Target, a DUF1257 domain-containing protein from Chloroflexota: MSKFVRIKTELRDLRILKQVLDDLKLNYQENQRYTHRWSGFSGEVALLVQTKGATFAFRPTPEGAYEAIGDDMQLKAVQTHLNAIQQRYAYHKVLEEAQAAGFALVEERTDREGVIRLTVRRWA

Starting antibody Fv: VH: QVQLVQSGAEVKKPGSSVKVSCKASGYTSSDAYISWVRQAPGQGLEYLGIILPEFDATNYNEKFKGRVTITADKSTSTAYMELSSLRSEDTAVYYCARLEFDVETGRRTIGVWGQGTMVTVSS VL: DVVMTQSPLSLPVTLGQPASISCRSSQSLLDGNGDTYLYWFQQRPGQSPRRLIYEVSNRASGVPDRFSGSGSGTDFTLKISRVEAEDVGVYYCMQGIQPPITFGQGTKLEIK

In silico complex, binder last:
């Protein structure tokens, strides 16, 4: 028997979240129904992500962020994907803020711990 | 320690309904599932359904489609199973059982069972 | 549905001798985390089932160490190293990998 899990996130911008899923080459569908077999939970989700190792979804919360939902029988895979998603999301947020402030991306790299590091330079 | 106490035995006529209660006492975790299982006289165990009270979400065995309803009252820590359109073959002991999460191992177990409720369906 | 098949269905045993009960599932009970959802219950005459073994090999609290569980994938075994009079009853395996929950037919252990 598996537990229906909800994971709090700070992911707020759906456009950026979709870009992140594209960057990571994760298959997703918009405005789908998510069902959790053991509990019988069924509800509308903004994004349904289906991979070989996991099915999970994103739905809005009253606080304005998205929560990730899934099945704890797949939790290792879900958490791995969610970590990568949150990291790439933060990259896009920083890049957009830098670009709005007149900076340009000079270098992007990922270290062996999976941390994304950005180097930016002001045009002036 | 959690204990599950069920309502008393019932004798019912065919075509009627029965509603069995299952009250949890003692310390409980917030994410417990309550499942319902029955056992006809001299027979094995048969799953009816499960409820996750936090979301009021249920899953039923398709064999009982449309006849079983499982509900919960979180304020009284009580789950209910209602079986409608009773037949003689529904004569059984009905058990509730609680899914537990072992905090030391992180593993799921089926832990506490209720004492059982005998439901006899006869004309 | 996952079909659970026990053997034997009747198990007469001499006091003090070992007993072994087989349970086979129609599909793997292994999840994506590496956990296996196979459970054993004991039902003494006139009583509710009680938990015995969870997740293949873990003894529940209060279960004597003469009980052990083993297996993987689809093939599982419950062993009693030395049968005692209090061990009389019916033993069930159960799968929890996917709904509906399904049980083996039960194995009735009796003292010869």
């Amino acid at each position: 028997m598996s537990k229906f899990v909800r994971i709090k996130t700070e992911l707020r911008d759906l456009r950026i979240l979709k870009q992140v899923l594209d960057d990571l080459k994760l298959n997703y569908q918009e405005n789908q129904r998510y069902t959790h077999r053991w509990s019988g939970f069924s509800g509308e989700v903004a994004l349904l992500v289906q991979t070989k190792g996991a099915t999970f979804a994103f739905r809005p919360t009253p606080e304005g962020a998205y929560e990730a939902i899934g099945d704890d029988m797949q939790l290792k895979a879900v958490q791995t994907h969610l970590n990568a998603i949150q990291q790439r999301y933060a990259y896009h947020k920083v890049l957009e803020e830098a670009q709005a402030a007149g900076f340009a991306l000079v270098e992007e790299r990922t270290d062996r711990e999976g941390v994304i590091r950005l180097t930016v330079r002001r045009w002036a | 320690q959690v204990q599950l106490v069920q309502s008393g035995a019932e004798v019912k006529k065919p075509g009627s309904s029965v509603k069995v209660s299952c009250k949890a006492s003692g310390y409980t975790s917030s994410d417990a599932y309550i499942s319902w299982v029955r056992q006809a006289p001299g027979q094995g165990l048969e799953y009816l359904g499960i409820i996750l009270p936090e979301f009021d979400a249920t899953n039923y065995n398709e064999k009982f489609k449309g006849r079983v309803t499982i509900t919960a009252d979180k304020s009284t820590s009580t789950a209910y199973m209602e079986l409608s359109s009773l037949r003689s073959e529904d004569t059984a002991v009905y058990y509730c059982a609680r899914l537990e999460f072992d905090v030391e191992t992180g593993r799921r177990t089926i832990g506490v069972w209720g004492q059982g409720t005998m439901v006899t369906v006869s004309s | 549905d996952v079909v659970m098949t026990q053997s034997p269905l009747s198990l007469p045993v001499t006091l003090g001798q070992p007993a072994s009960i087989s349970c086979r599932s129609s599909q793997s009970l292994l999840d994506g985390n590496g956990d296996t959802y196979l459970y054993w219950f004991q039902q003494r005459p006139g009583q509710s089932p009680r938990r015995l073994i969870y997740e293949v090999s873990n003894r529940a609290s209060g279960v004597p160490d003469r009980f052990s569980g083993s297996g993987s994938g689809t093939d599982f075994t419950l062993k009693i190293s030395r049968v005692e009079a209090e061990d009389v009853g019916v033993y069930y395996c159960m799968q929890g990998i996917q709904p509906p929950i399904t049980f083996g037919q039960g194995t009735k252990l009796e003292i010869k």

The site combines the target's N-terminal segment, Met1 to Arg6, with a loop from Arg37 to Ser39 and a stretch from Asp72 to Lys76 that runs into a helix. Both CDR3 loops meet at Met1, CDR-H1 faces Lys3, and CDR-H2 covers Phe4, Arg6 and Ser39. CDR-L3 also lies against Arg37 and Trp38, while CDR-L1 follows the chain around Met73.

Binder residues are marked VH or VL and numbered sequentially along each chain; unmarked residues belong to the target. Nothing here rests on a binding measurement, and every structure and outcome is a prediction. Each mutant is built on and compared with the parent, the best design so far.

The first mutant pairs VH Arg108Lys in CDR-H3 with VL Ile97Phe in CDR-L3 and ranks about level with the parent. The lysine keeps the salt bridge to Asp72 and adds contact with Met1, while the phenylalanine preserves the packing against Met73 and the backbone hydrogen bond to Trp38. Some packing on Lys3, Ser39 and Lys76 disappears elsewhere, and the pair is not kept.

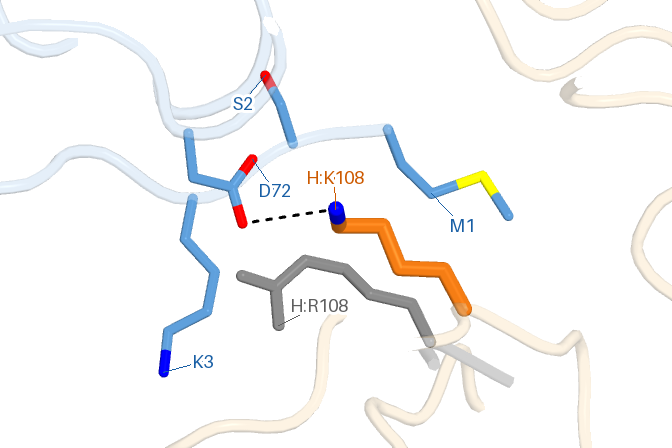
VH Arg108Lys beside Met1, Lys3 and Asp72, with the old side chain gray, the new one orange and target residues blue. Here and below, any dashes link polar atoms that lie close in one sampled model; some don't hold up in repeat predictions, and the text doesn't count them.

VL Ile101Tyr, in CDR-L3, has a strongly negative predicted effect. The isoleucine sits against Met1 and Trp38. The mutant cannot be placed reliably on the target, so its contacts are unknown, but a long, rigid phenol may be too bulky for this space.

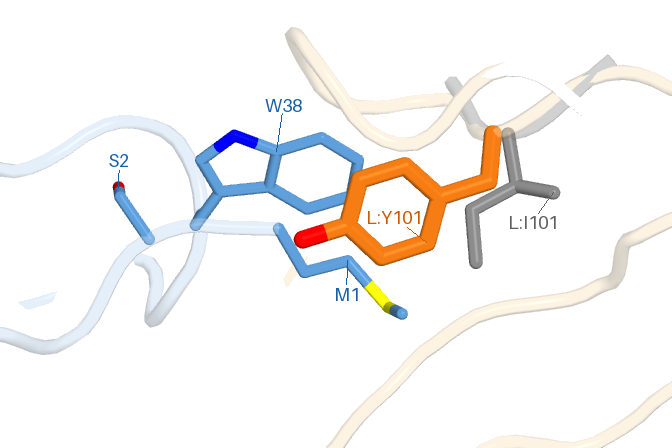
VL Ile101Tyr laid onto the parent's pose, near Met1, Ser2 and Trp38.

With VL Tyr37Leu in CDR-L1, the ranking hardly moves and the parent stays. Leucine touches Met73 as tyrosine does, suggesting that this contact needs no aromatic ring.

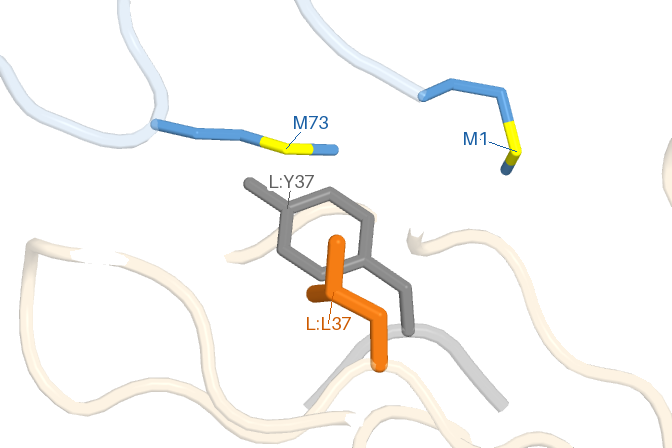
VL Tyr37Leu with Met1 and Met73.

Combining VH Asn59Thr in CDR-H2 with VL Asn33Trp in CDR-L1 puts the mutant far behind in the prediction. In the parent, VH Asn59 hydrogen-bonds to the backbone of Arg37, and VL Asn33 to that of Asp72, Leu75 and Lys76. A small amide suits exposed backbone because it both donates and accepts hydrogen bonds. No dependable pose emerges for the mutant, and either replacement could be responsible.

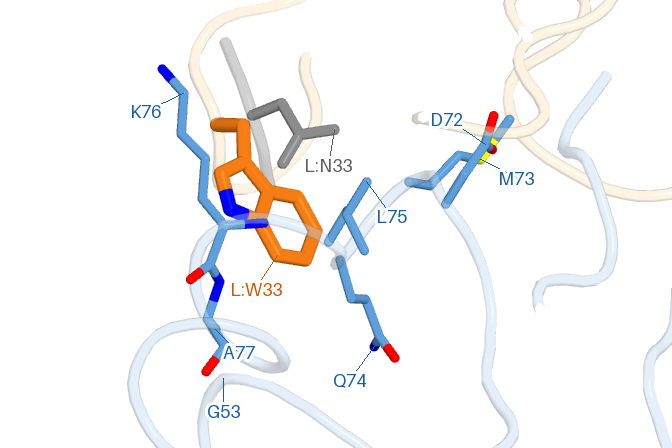
VL Asn33Trp laid onto the parent's pose, beside Asp72 to Ala77.

VL Asn33Phe together with VL Gln98Val in CDR-L3 ranks far worse, also without a trustworthy pose. VL Gln98 only grazes Arg37 and Trp38, whereas VL Asn33 makes side-chain hydrogen bonds that phenylalanine cannot supply. This mutant and the previous one both put a large ring in place of that amide, making it the likely cause, though neither isolates it.

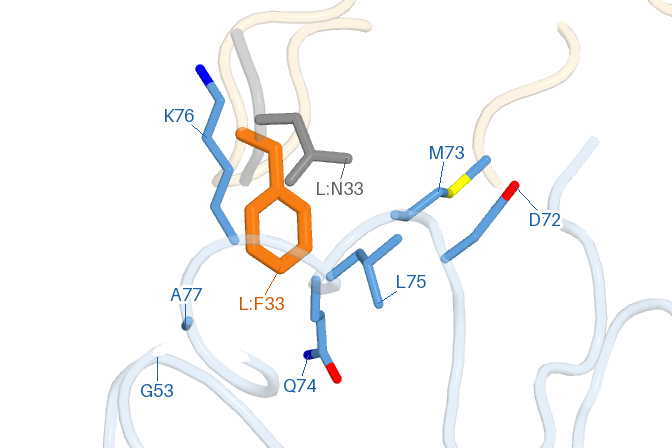
VL Asn33Phe laid onto the parent's pose, beside Asp72 to Ala77.

The predicted effect of VH Asp31Asn, in CDR-H1, is negative. The aspartate rests against Lys3 and forms a salt bridge with it. The mutant's placement is uncertain, but asparagine keeps nearly the same shape while dropping the charge, which points to the charge as the useful feature.

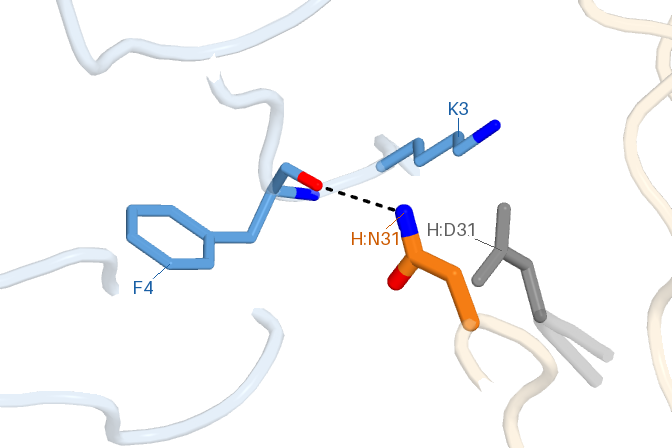
VH Asp31Asn with Lys3 and Phe4.

VH Leu52Asn, in CDR-H2, comes out about even and is not adopted. Leucine packs against Ser39, which asparagine scarcely reaches, so this hydrophobic side chain seems to contribute little.

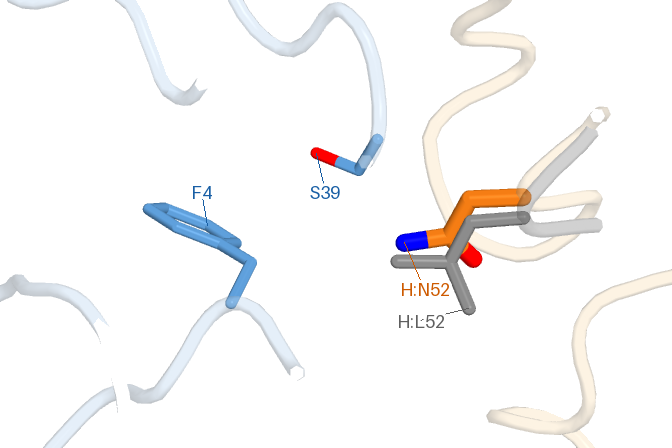
VH Leu52Asn with Phe4 and Ser39.

VL Gln98Glu ranks better and becomes part of the parent. A glancing contact with Arg37 and Trp38 turns into a salt bridge with Arg37, and since the side chain is almost unchanged in size, the added charge is the likely benefit. Elsewhere, VH Phe101 reaches Ser2 and VL Asn33 trades a hydrogen bond to the Lys76 backbone for one to that of Met73. VL Asp31 and VL Gly32 lose their contacts with Met73.

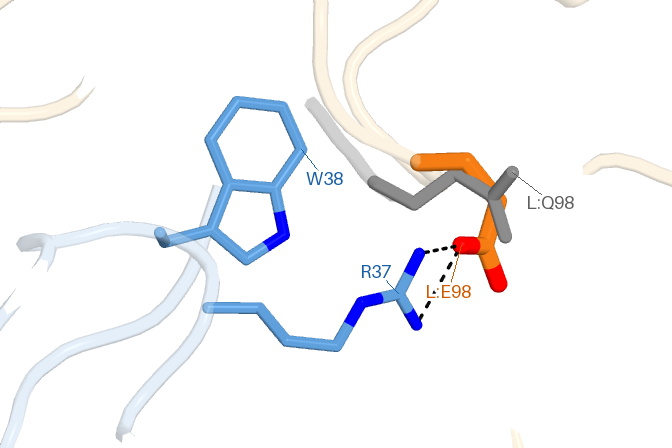
VL Gln98Glu with Arg37 and Trp38.

On this parent, VL Tyr37Gln comes out ahead in the prediction and is carried forward. Glutamine still lies against Met73, VL Asp31 and VL Gly32 regain their contacts there, and VL Asn33 now bonds to Met73 backbone to backbone. VH Phe101 leaves Ser2. Because leucine made no difference on the earlier parent, removing the ring is probably not the whole explanation; a flexible polar side chain may help CDR-L1 settle.

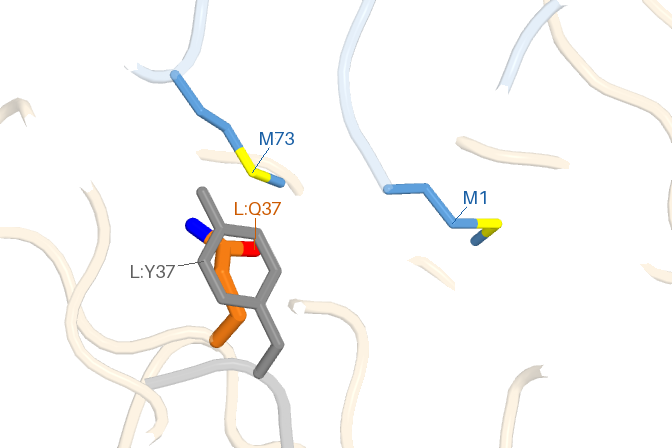
VL Tyr37Gln with Met1 and Met73.

For the CDR-H2 pair VH Leu52Thr and VH Thr58Asn, the predicted effect is positive, and both join the parent. VH Thr52 packs against Ser39 as the leucine does, while VH position 58 only brushes Ser39 and Gly40 before and after. The backbone of VL Pro99 gains a hydrogen bond to Arg37. The local contacts do not explain the improvement, and neither replacement can be credited alone.

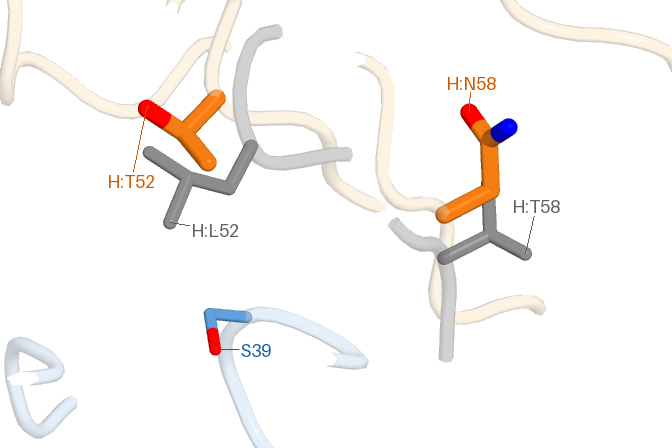
VH Leu52Thr and VH Thr58Asn with Ser39.

A mutant carrying VH Tyr33Asn in CDR-H1 and VL Pro99Glu in CDR-L3 ranks worse. The tyrosine hydrogen-bonds to the Ser2 backbone and touches Lys3, Trp38 and Ser39, whereas the shorter asparagine merely skims Lys3. The glutamate forms a salt bridge with Arg37 but gives up proline's packing and backbone hydrogen bond there. VH Glu54 gains a salt bridge to Arg6, and VH Asp31 loses its own to Lys3. The new charge pairs apparently fail to cover the losses, though the two replacements cannot be separated.

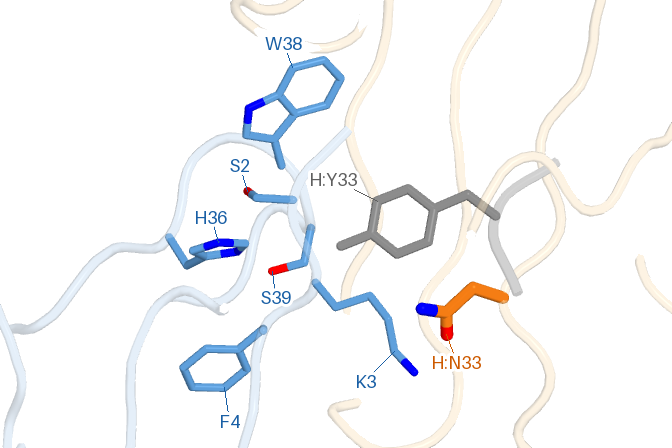
VH Tyr33Asn with Ser2, Lys3, Trp38 and Ser39.

VH Phe55Gly in CDR-H2, combined with VL Glu98Gln, falls behind the parent. Glycine has nothing to replace the ring lying on Phe4 and Arg6, and glutamine gives up the Arg37 salt bridge. The earlier gain from VL Gln98Glu suggests that its reversal contributes, leaving the cost of the missing ring unresolved.

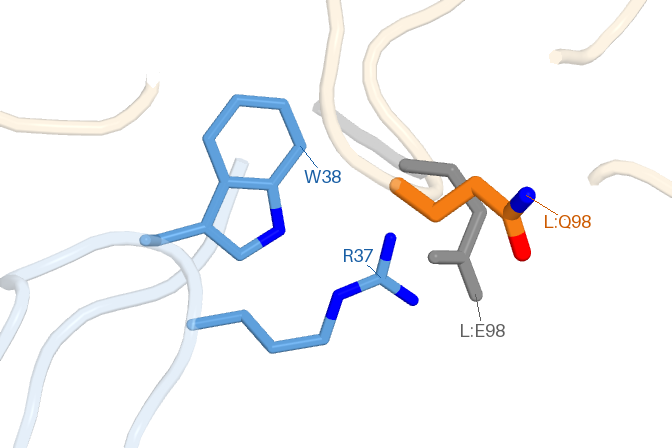
VL Glu98Gln with Arg37 and Trp38.

VH Leu99Glu, in CDR-H3, has a negative predicted effect. Leucine packs against Met1, while glutamate pairs with Lys3 instead. VH Asp31 loses its salt bridge to that lysine, VH Phe101 loses its packing there, and VH Tyr33 loses its hydrogen bond to Ser2. Although VH Glu54 gains a salt bridge to Arg6, the replacement appears to sacrifice hydrophobic contact to compete for a charge that already has a partner.

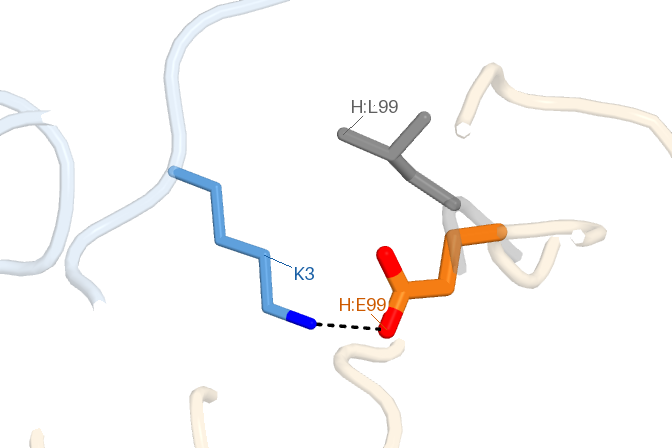
VH Leu99Glu beside Lys3, with the parent laid onto the mutant's pose.

VL Ile101Leu ranks about the same, so the parent stands. Leucine keeps the contacts with Met1 and Trp38, and VH Ile50 also reaches Met1. Set beside the tyrosine result, this suggests a space suited to a medium-sized aliphatic side chain.

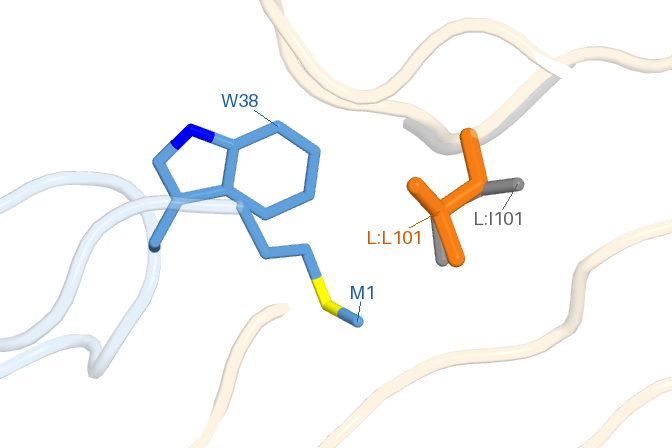
VL Ile101Leu with Met1 and Trp38.

The prediction for VH Tyr33Arg is essentially neutral, and it is not retained. Arginine keeps the Ser2 backbone hydrogen bond and the Lys3 contact and adds a bond to the Met1 backbone, but loses the packing on Trp38 and Ser39. Given that asparagine falls short here, reaching the N-terminal backbone may matter more than having a ring.

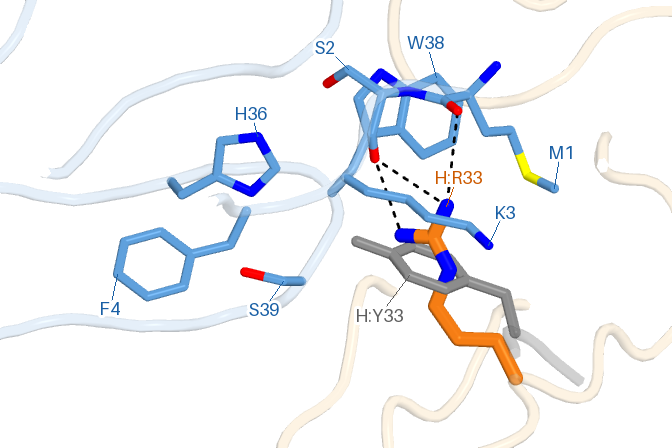
VH Tyr33Arg with Met1, Ser2, Lys3, Trp38 and Ser39.

VL Glu98Asp comes out level with the parent, which remains in place. The shorter acid still forms the salt bridge to Arg37, consistent with charge mattering more than length.

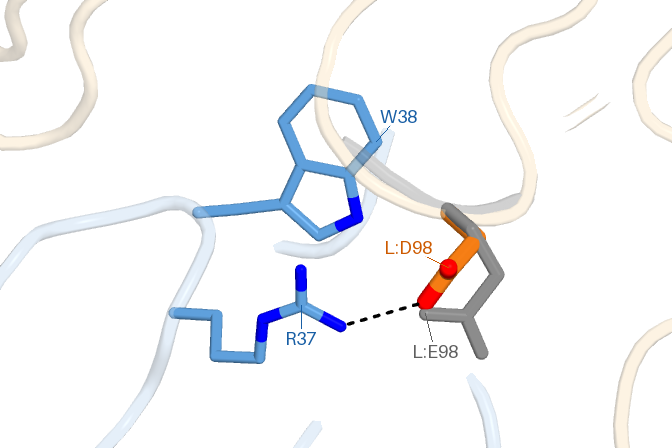
VL Glu98Asp with Arg37 and Trp38.

The best design carries VH Leu52Thr, VH Thr58Asn, VL Tyr37Gln and VL Gln98Glu. It ranks far better than the start, and its interface is predicted with moderate confidence.

Its sequence: VH: QVQLVQSGAEVKKPGSSVKVSCKASGYTSSDAYISWVRQAPGQGLEYLGIITPEFDANNYNEKFKGRVTITADKSTSTAYMELSSLRSEDTAVYYCARLEFDVETGRRTIGVWGQGTMVTVSS VL: DVVMTQSPLSLPVTLGQPASISCRSSQSLLDGNGDTQLYWFQQRPGQSPRRLIYEVSNRASGVPDRFSGSGSGTDFTLKISRVEAEDVGVYYCMQGIEPPITFGQGTKLEIK

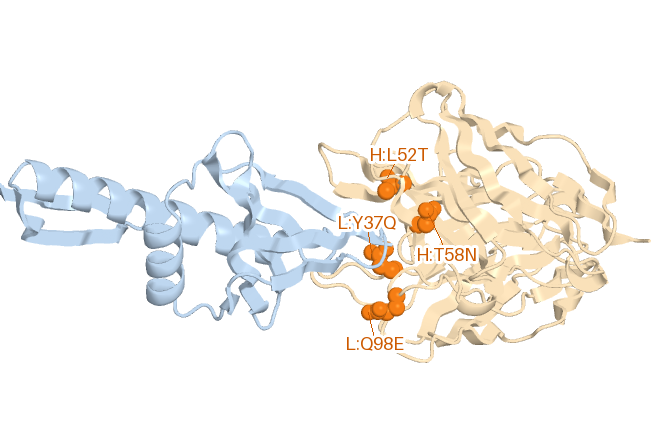
The final complex, with the target pale blue, the binder pale orange and side chains that differ from the start as orange spheres.

Against this target, the predictions favor a hydrophobic cradle for Met1, formed by VH Leu99, VH Ile110, VL Met94 and an isoleucine or leucine at VL 101. Around it they favor complementary charges: an acid at VH 31 for Lys3, either acid at VL 98 for Arg37, and probably a basic residue at VH 108 for Asp72. The target's exposed backbone appears well served by the small amides of VL Asn33 and VH Asn59 and by a long hydrogen-bond donor at VH 33. Glutamine is the preferred side chain at VL 37, beside Met73, and VH 52 tolerates small polar residues. VH Phe55 and VL Pro99 are prudent to keep, although neither is tested alone.

The predictions argue against tyrosine at VL 101, an acid at VH 99 and, on the evidence of double mutants, large aromatics at VL 33. They also discourage new salt bridges that come at the expense of existing packing or of the pairing between VH Asp31 and Lys3.